Biochemist: The target is a DUF2294 domain-containing protein from Cyanobacteriota, possibly just one domain of it, and the binder is a nanobody of 118 residues. Both are numbered sequentially along the chains shown.

Target sequence: MIMTSTTSKKPTRGQLERTLSQQFQKLYREHLNHSTGKVTCQLFDDKLTIIVEDSLTQPEQLLLEESKSEIVEQMRSDLDGAIRPKIIDLVEEILGQKVIDLMSDTTLKTGRSGVVIILSGQSQPLDANKTP

Starting binder sequence: QVQLQESGGGLVQAGGSLRLSCAASGTISSLWFVGWYRQAPGKERELVAGIVSGVYTAYADSVKSRFTISRDNAKNTVYLQMNSLKPEDTAVYYCAAEDLSPDLKTYWGQGTQVTVSS

The two are predicted to dock like this:
Amino acid sequence: MIMTSTTSKKPTRGQLERTLSQQFQKLYREHLNHSTGKVTCQLFDDKLTIIVEDSLTQPEQLLLEESKSEIVEQMRSDLDGAIRPKIIDLVEEILGQKVIDLMSDTTLKTGRSGVVIILSGQSQPLDANKTP
Amino acid sequence: QVQLQESGGGLVQAGGSLRLSCAASGTISSLWFVGWYRQAPGKERELVAGIVSGVYTAYADSVKSRFTISRDNAKNTVYLQMNSLKPEDTAVYYCAAEDLSPDLKTYWGQGTQVTVSS
């Protein structure tokens, strides 16, 4: 007789990537008042890459259409700096790992943002139900 | 905490003018962005005009040369002068403001209706 068992599964890499993508879109919507295009997240070893399509907010788009790209560069720099702590918190909460480093840039001509994150490589308990 | 109150909406015939006002309360000395959005029924809210860092203005193509955004710092008020109004300008107009606070939030007014009849 073969016993069958019910197993609980940890999120797969693919499930984590989808969750990150959805939550990153939510972060833009809630904090930058902007609905992005596709957000692609990829985990590889201790690295996370995030590509945000259509990342420029409406004020940035209007200023860029008026050929004020230097102003848009400053505005994007300020916005990226302001949202950086929220990105770190989001990633640490979903992945259960510390963020060691975060690098980001945005291309104004194509309206695309990229983020590269270096992770600790060790899961940490972020669950309020579990004491370290 | 910023509170925004719009006024100046109403019914106007095509070709007419309206001036919207947005009075701000609370601490707004460091406003990063202030602007006017509009939302027609069944449509997404769209940015119509904005002031970035208190000096840089920008306008949607659909309203260029007809609308002018301005600010009166002494009255802590932002204005949208709307001239040569068209029926397609009919919408609820919202004042919005954003500062670079730790929460990075957008503050919204309650909205004011603008209706342009043909």

How does the starting design sit?

Structural biologist: It lies across the target's helices, mainly residues 58 to 66 and 71 to 86, with H31 and N33 at one edge. In CDR1, binder W32 covers target M75 and L79, while F33 meets P59. In CDR2, V52 touches L63 and M75, and A58 rests on L62 and L63. In CDR3, L100 reaches D78, and L104 nestles among H31, L32, A82 and I83. Framework L47 adds contacts with Q58, P59 and L62. The structures and the binding outcomes here all come from computation; nobody has measured them.

Biochemist: Start in CDR3 with T106->D. The threonine makes only slight contact with target N33. What does an acidic side chain do there?

Structural biologist: It brings a large predicted loss, so the starting design remains the incumbent. The model finds no dependable placement for D106, so there are no new contacts to interpret. Perhaps this edge accepts a small neutral side chain more readily than a charged one.

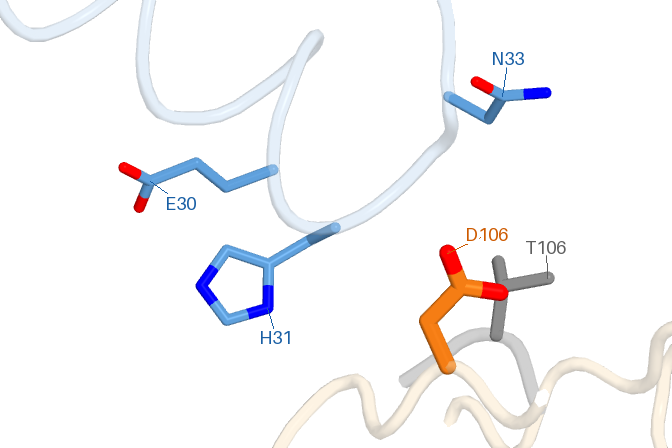
T106->D near target residues E30, H31 and N33, with the old side chain gray, the new one orange and the target's residues blue. Dashes in these pictures mark polar contacts in a single prediction; the text follows the consensus of the predictions, so the two can differ.

Biochemist: Next, Y56->W in CDR2. The tyrosine lies against target I71. Does a larger aromatic ring matter?

Structural biologist: Predicted affinity stays about level, and the incumbent is unchanged. W56 still lies against I71, so one aromatic contact replaces another, which probably explains the small effect.

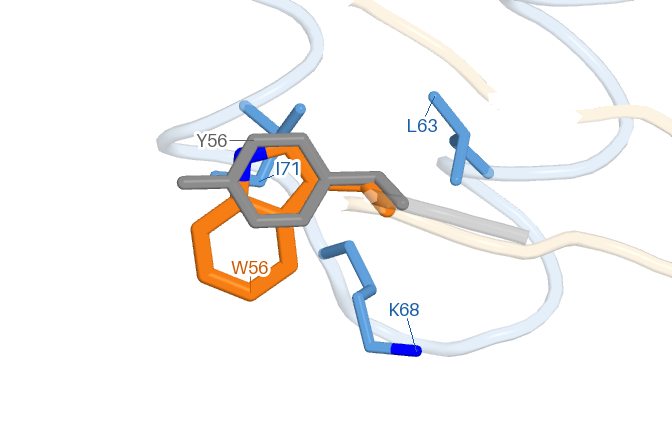
Y56->W near target residues L63, K68 and I71.

Biochemist: In CDR1, F33 rests on target P59. What happens with F33->V, which trades the ring for a smaller, still greasy side chain?

Structural biologist: This substitution is computed to be favorable, and the variant becomes the incumbent. V33 keeps the contact with P59, and binder L104 now also touches K86. A compact nonpolar group seems to be enough beside this proline, though the contacts don't fully explain the improvement.

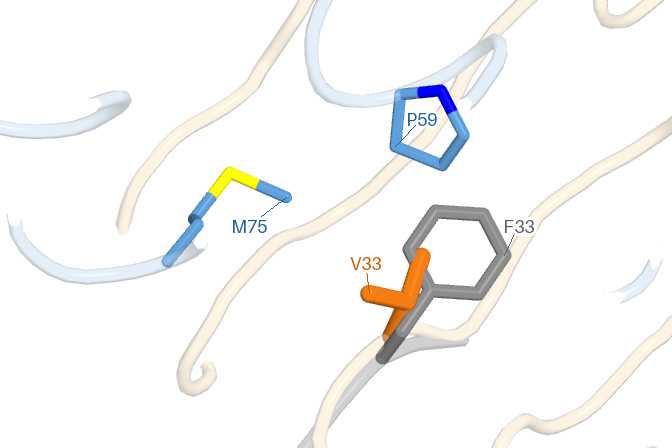
F33->V near target residues P59 and M75.

Biochemist: Now V52->F, in CDR2. The valine touches target L63 and M75. What does a bigger hydrophobic side chain do?

Structural biologist: There is a predicted gain, so F52 joins V33 in the incumbent. The phenylalanine holds L63 and M75 and adds P59 and L62. Binder W32 also picks up P59, E60 and a side-chain hydrogen bond to the backbone of M75. In exchange, Y37 loses its hydrogen bond to N33, and A58 leaves L63. The likely reason is that the larger ring buries more of a nonpolar patch.

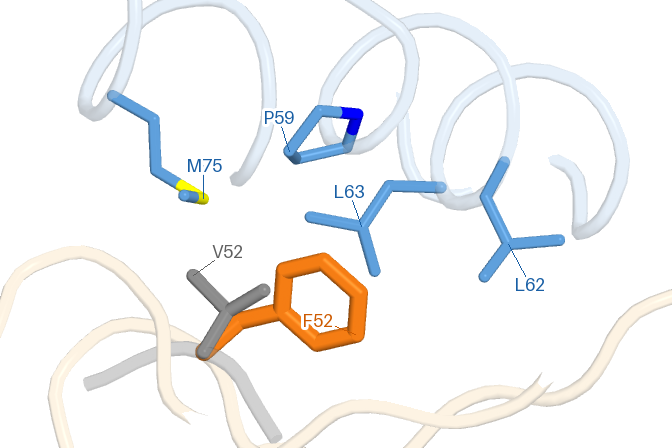
V52->F near target residues P59, L62, L63 and M75.

Biochemist: Right beside it is S53, which only grazes target M75. How does S53->N fare?

Structural biologist: The substitution is predicted to be harmless, with no real change either way, and it is not carried forward. N53 grazes D78 as well as M75. One small polar side chain replaces another at the margin, so a muted effect is reasonable.

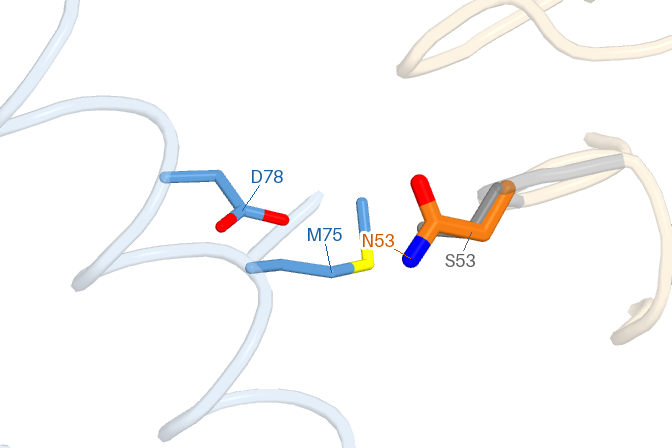
S53->N near target residues M75 and D78.

Biochemist: Go back to position 52, where the incumbent's F52 covers target P59, L62, L63 and M75. What if it becomes polar, F52->N?

Structural biologist: The predicted loss is large, and F52 stays. N52 has only passing contact with I71 and M75, and the backbone hydrogen bond from binder R45 to Q58 disappears too. A polar amide is probably a poor substitute for a ring on such a greasy surface.

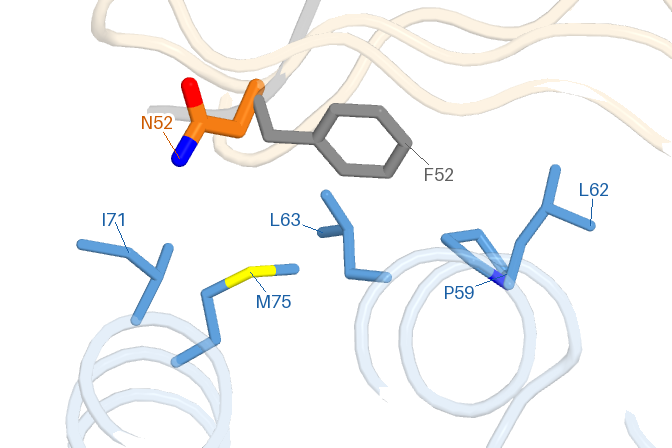
F52->N near target residues P59, L62, L63, I71 and M75.

Biochemist: W32 in CDR1 now touches target P59, E60, M75 and L79, and its side chain hydrogen-bonds to the backbone of M75. Consider W32->R, which is long and positively charged.

Structural biologist: Predicted affinity falls, so the incumbent keeps its tryptophan. R32 retains the hydrogen bond to M75's backbone and some contact with that residue, but P59, E60 and L79 are left uncovered. The hydrogen bond alone doesn't appear to make up for the lost aromatic surface.

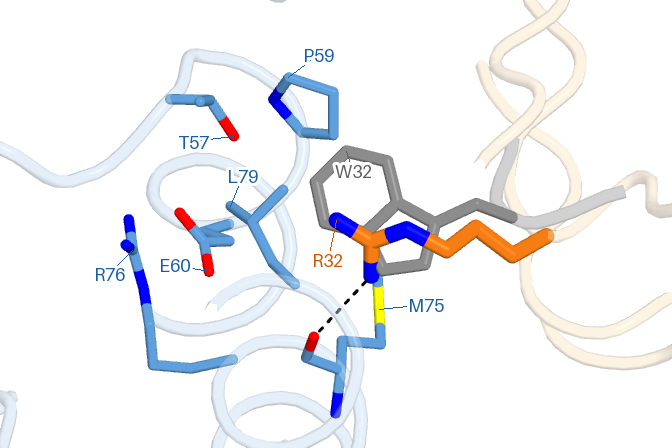
W32->R near target residues T57, P59, E60, M75, R76 and L79.

Biochemist: In CDR3, L100 lies against target D78, L79 and A82. What does L100->P do?

Structural biologist: It is computed to be strongly unfavorable, and L100 is retained. P100 has no lasting contact with the target. W32 also lets go of P59 and E60 and loses its hydrogen bond to M75. Proline is smaller than leucine and restricts the backbone, so the loop may no longer present a side chain to this patch.

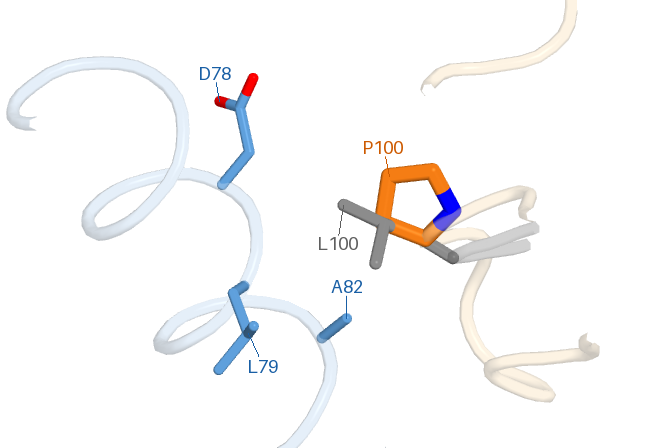
L100->P near target residues D78, L79 and A82.

Biochemist: Return to W32, with the same contacts as before, and shrink it: W32->S.

Structural biologist: The predicted effect is negative, and the variant is set aside. S32 makes no lasting contact with the target. Elsewhere, the backbone hydrogen bonds from binder T57 to K68 and from Y59 to E66 vanish, and L100 slips off A82. Serine is probably too small and too polar to fill the space the tryptophan occupied.

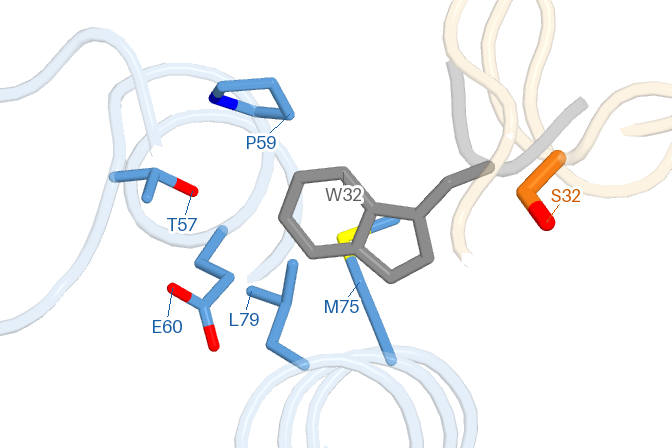
W32->S near target residues T57, P59, E60, M75 and L79.

Biochemist: A58 in CDR2 sits on target L62 and E66. A58->V adds only a little bulk. Does the site notice?

Structural biologist: Very much so: the predicted loss is large, and alanine stays. V58 touches L62 and L63, so it gains a nonpolar neighbor but gives up E66. W32 meanwhile loses P59, E60 and its hydrogen bond to M75. The space around position 58 may be tight enough that extra bulk disturbs the surrounding fit.

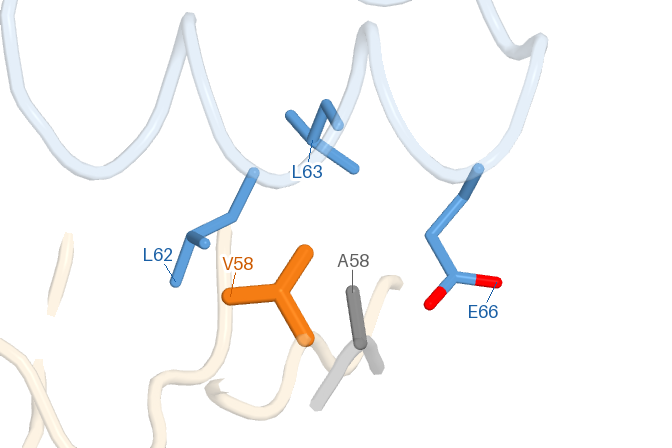
A58->V near target residues L62, L63 and E66.

Biochemist: Position 56 still carries the tyrosine, against target I71. What about an acidic replacement, Y56->D?

Structural biologist: Predicted affinity barely moves, and the incumbent stands. D56 still touches I71. Since an acid does about as well as an aromatic ring here, this contact probably contributes little.

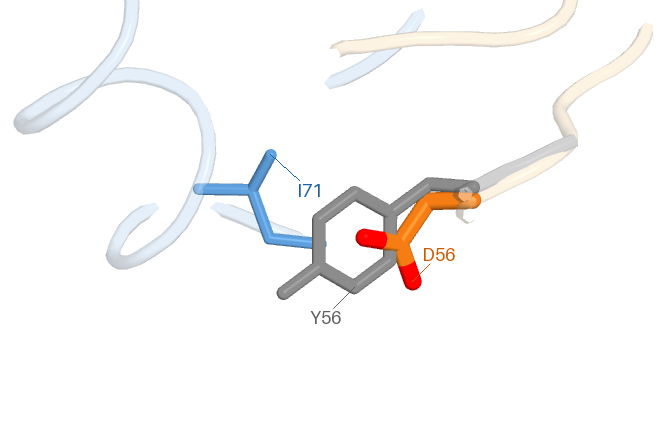
Y56->D near target residue I71.

Biochemist: Over to CDR3, where D103 just brushes target H31 and K86. What does D103->Y change?

Structural biologist: Nothing much: the substitution is predicted to be neutral, and D103 remains. The backbone at Y103 makes a hydrogen bond to K86, but the ring adds no notable contact of its own. That may be why the extra size brings no benefit.

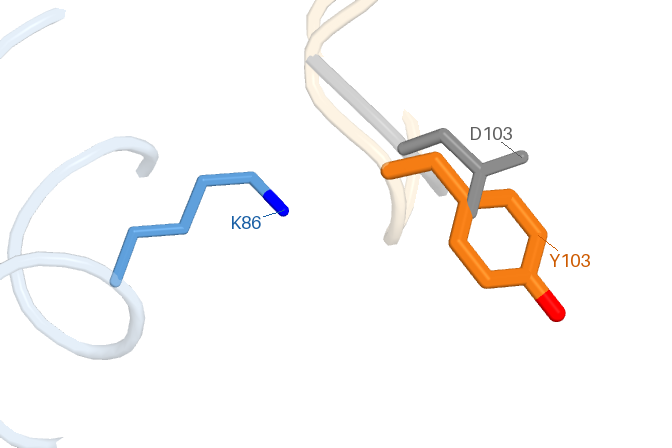
D103->Y near target residue K86.

Biochemist: Position 58 again, with A58 on target L62 and E66. What about the largest side chain, A58->W?

Structural biologist: It is predicted to be very harmful, and the alanine is kept. The model can't place the variant reliably, so any contacts it draws deserve no weight. The simplest inference is size: an indole probably has no room where alanine fits.

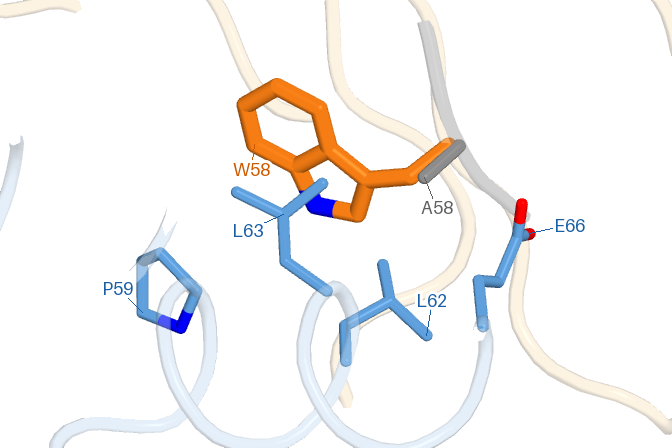
A58->W, with the variant laid onto the earlier design's pose, near target residues P59, L62, L63 and E66.

Biochemist: T106 now brushes target H31 and N33. Try the opposite charge from the earlier aspartate: T106->R.

Structural biologist: A large predicted loss, so threonine stays. R106 does gain contacts, touching L32 and N33 and hydrogen-bonding to the backbone of L32. Yet the backbone hydrogen bond from binder L104 to H31 is lost. Both an acid and a base do badly here, so the trouble may be placing any charged side chain at this edge, whatever its sign.

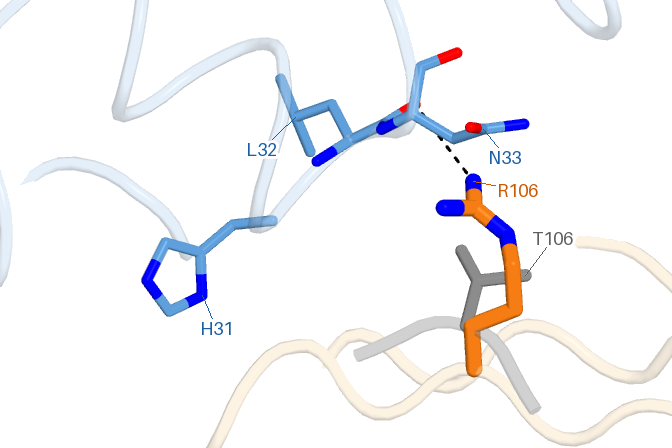
T106->R near target residues H31, L32 and N33.

Biochemist: D103 is still in the incumbent, brushing target H31 and K86. What does D103->P do?

Structural biologist: The substitution is predicted to be helpful, and P103 joins V33 and F52 in the incumbent. The backbone at P103 hydrogen-bonds to K86, W32 now also touches T57, and Y37 regains its hydrogen bond to N33. The tyrosine variant made the same bond to K86 without any gain, so that bond can't be the whole story. Proline's rigidity may help steady the loop, but the contacts don't prove it.

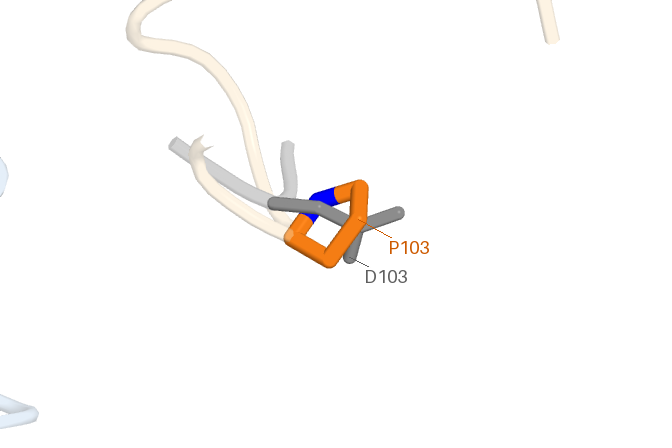
D103->P, with no target residue close enough to be drawn.

Biochemist: W32 now covers target T57, P59, E60, M75 and L79, and keeps its hydrogen bond to M75's backbone. There is an acid, D78, nearby. What about W32->K?

Structural biologist: Predicted affinity falls, and the tryptophan stays. K32 does form a salt bridge with D78, and binder P102 gains contact with A82. But the tryptophan's own contacts go, along with the backbone hydrogen bond from T57 to K68 and L100's contact with A82. One charge pair probably doesn't repay the lost aromatic coverage.

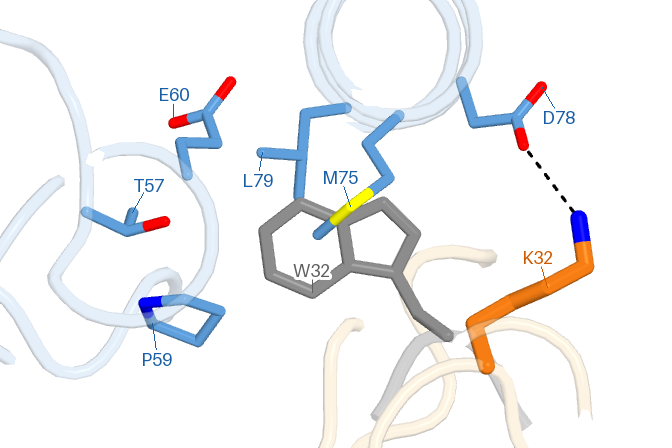
W32->K near target residues T57, P59, E60, M75, D78 and L79.

Biochemist: So which design stands at the end?

Structural biologist: The one carrying F33->V, V52->F and D103->P. It is predicted to bind far better than the starting design, and its modelled interface is confident.

Final binder sequence: QVQLQESGGGLVQAGGSLRLSCAASGTISSLWVVGWYRQAPGKERELVAGIFSGVYTAYADSVKSRFTISRDNAKNTVYLQMNSLKPEDTAVYYCAAEDLSPPLKTYWGQGTQVTVSS

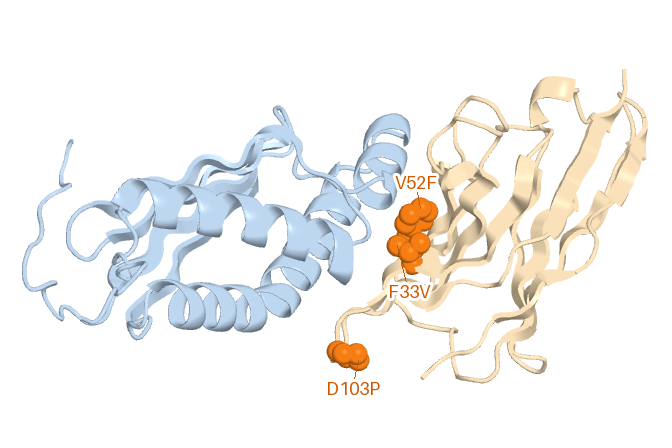
The whole final complex, with the target pale blue, the binder pale orange and the side chains that differ from the start shown as orange spheres.

Biochemist: What does this target want from a binder?

Structural biologist: The predictions favor a nonpolar center with closely fitted edges. Position 32 wants tryptophan: arginine, lysine and serine all lose predicted affinity, even when a hydrogen bond or salt bridge forms. Position 52 wants a large hydrophobic side chain, with phenylalanine ahead of valine and asparagine far behind. Position 33 does better with valine than phenylalanine against P59.

At position 100, keep leucine over D78, L79 and A82, and avoid proline. At 103, though, proline is favored over aspartate, while tyrosine is merely neutral, so the value of proline depends on where it goes. Position 58 should stay as small as alanine, since both valine and tryptophan are predicted to cost a lot. Position 106 should keep its threonine and avoid charge of either sign.

Positions 53 and 56 look tolerant, so they offer freedom more than predicted affinity. L104 and L47 also make broad contacts in the model, but neither was varied, so their importance remains an inference.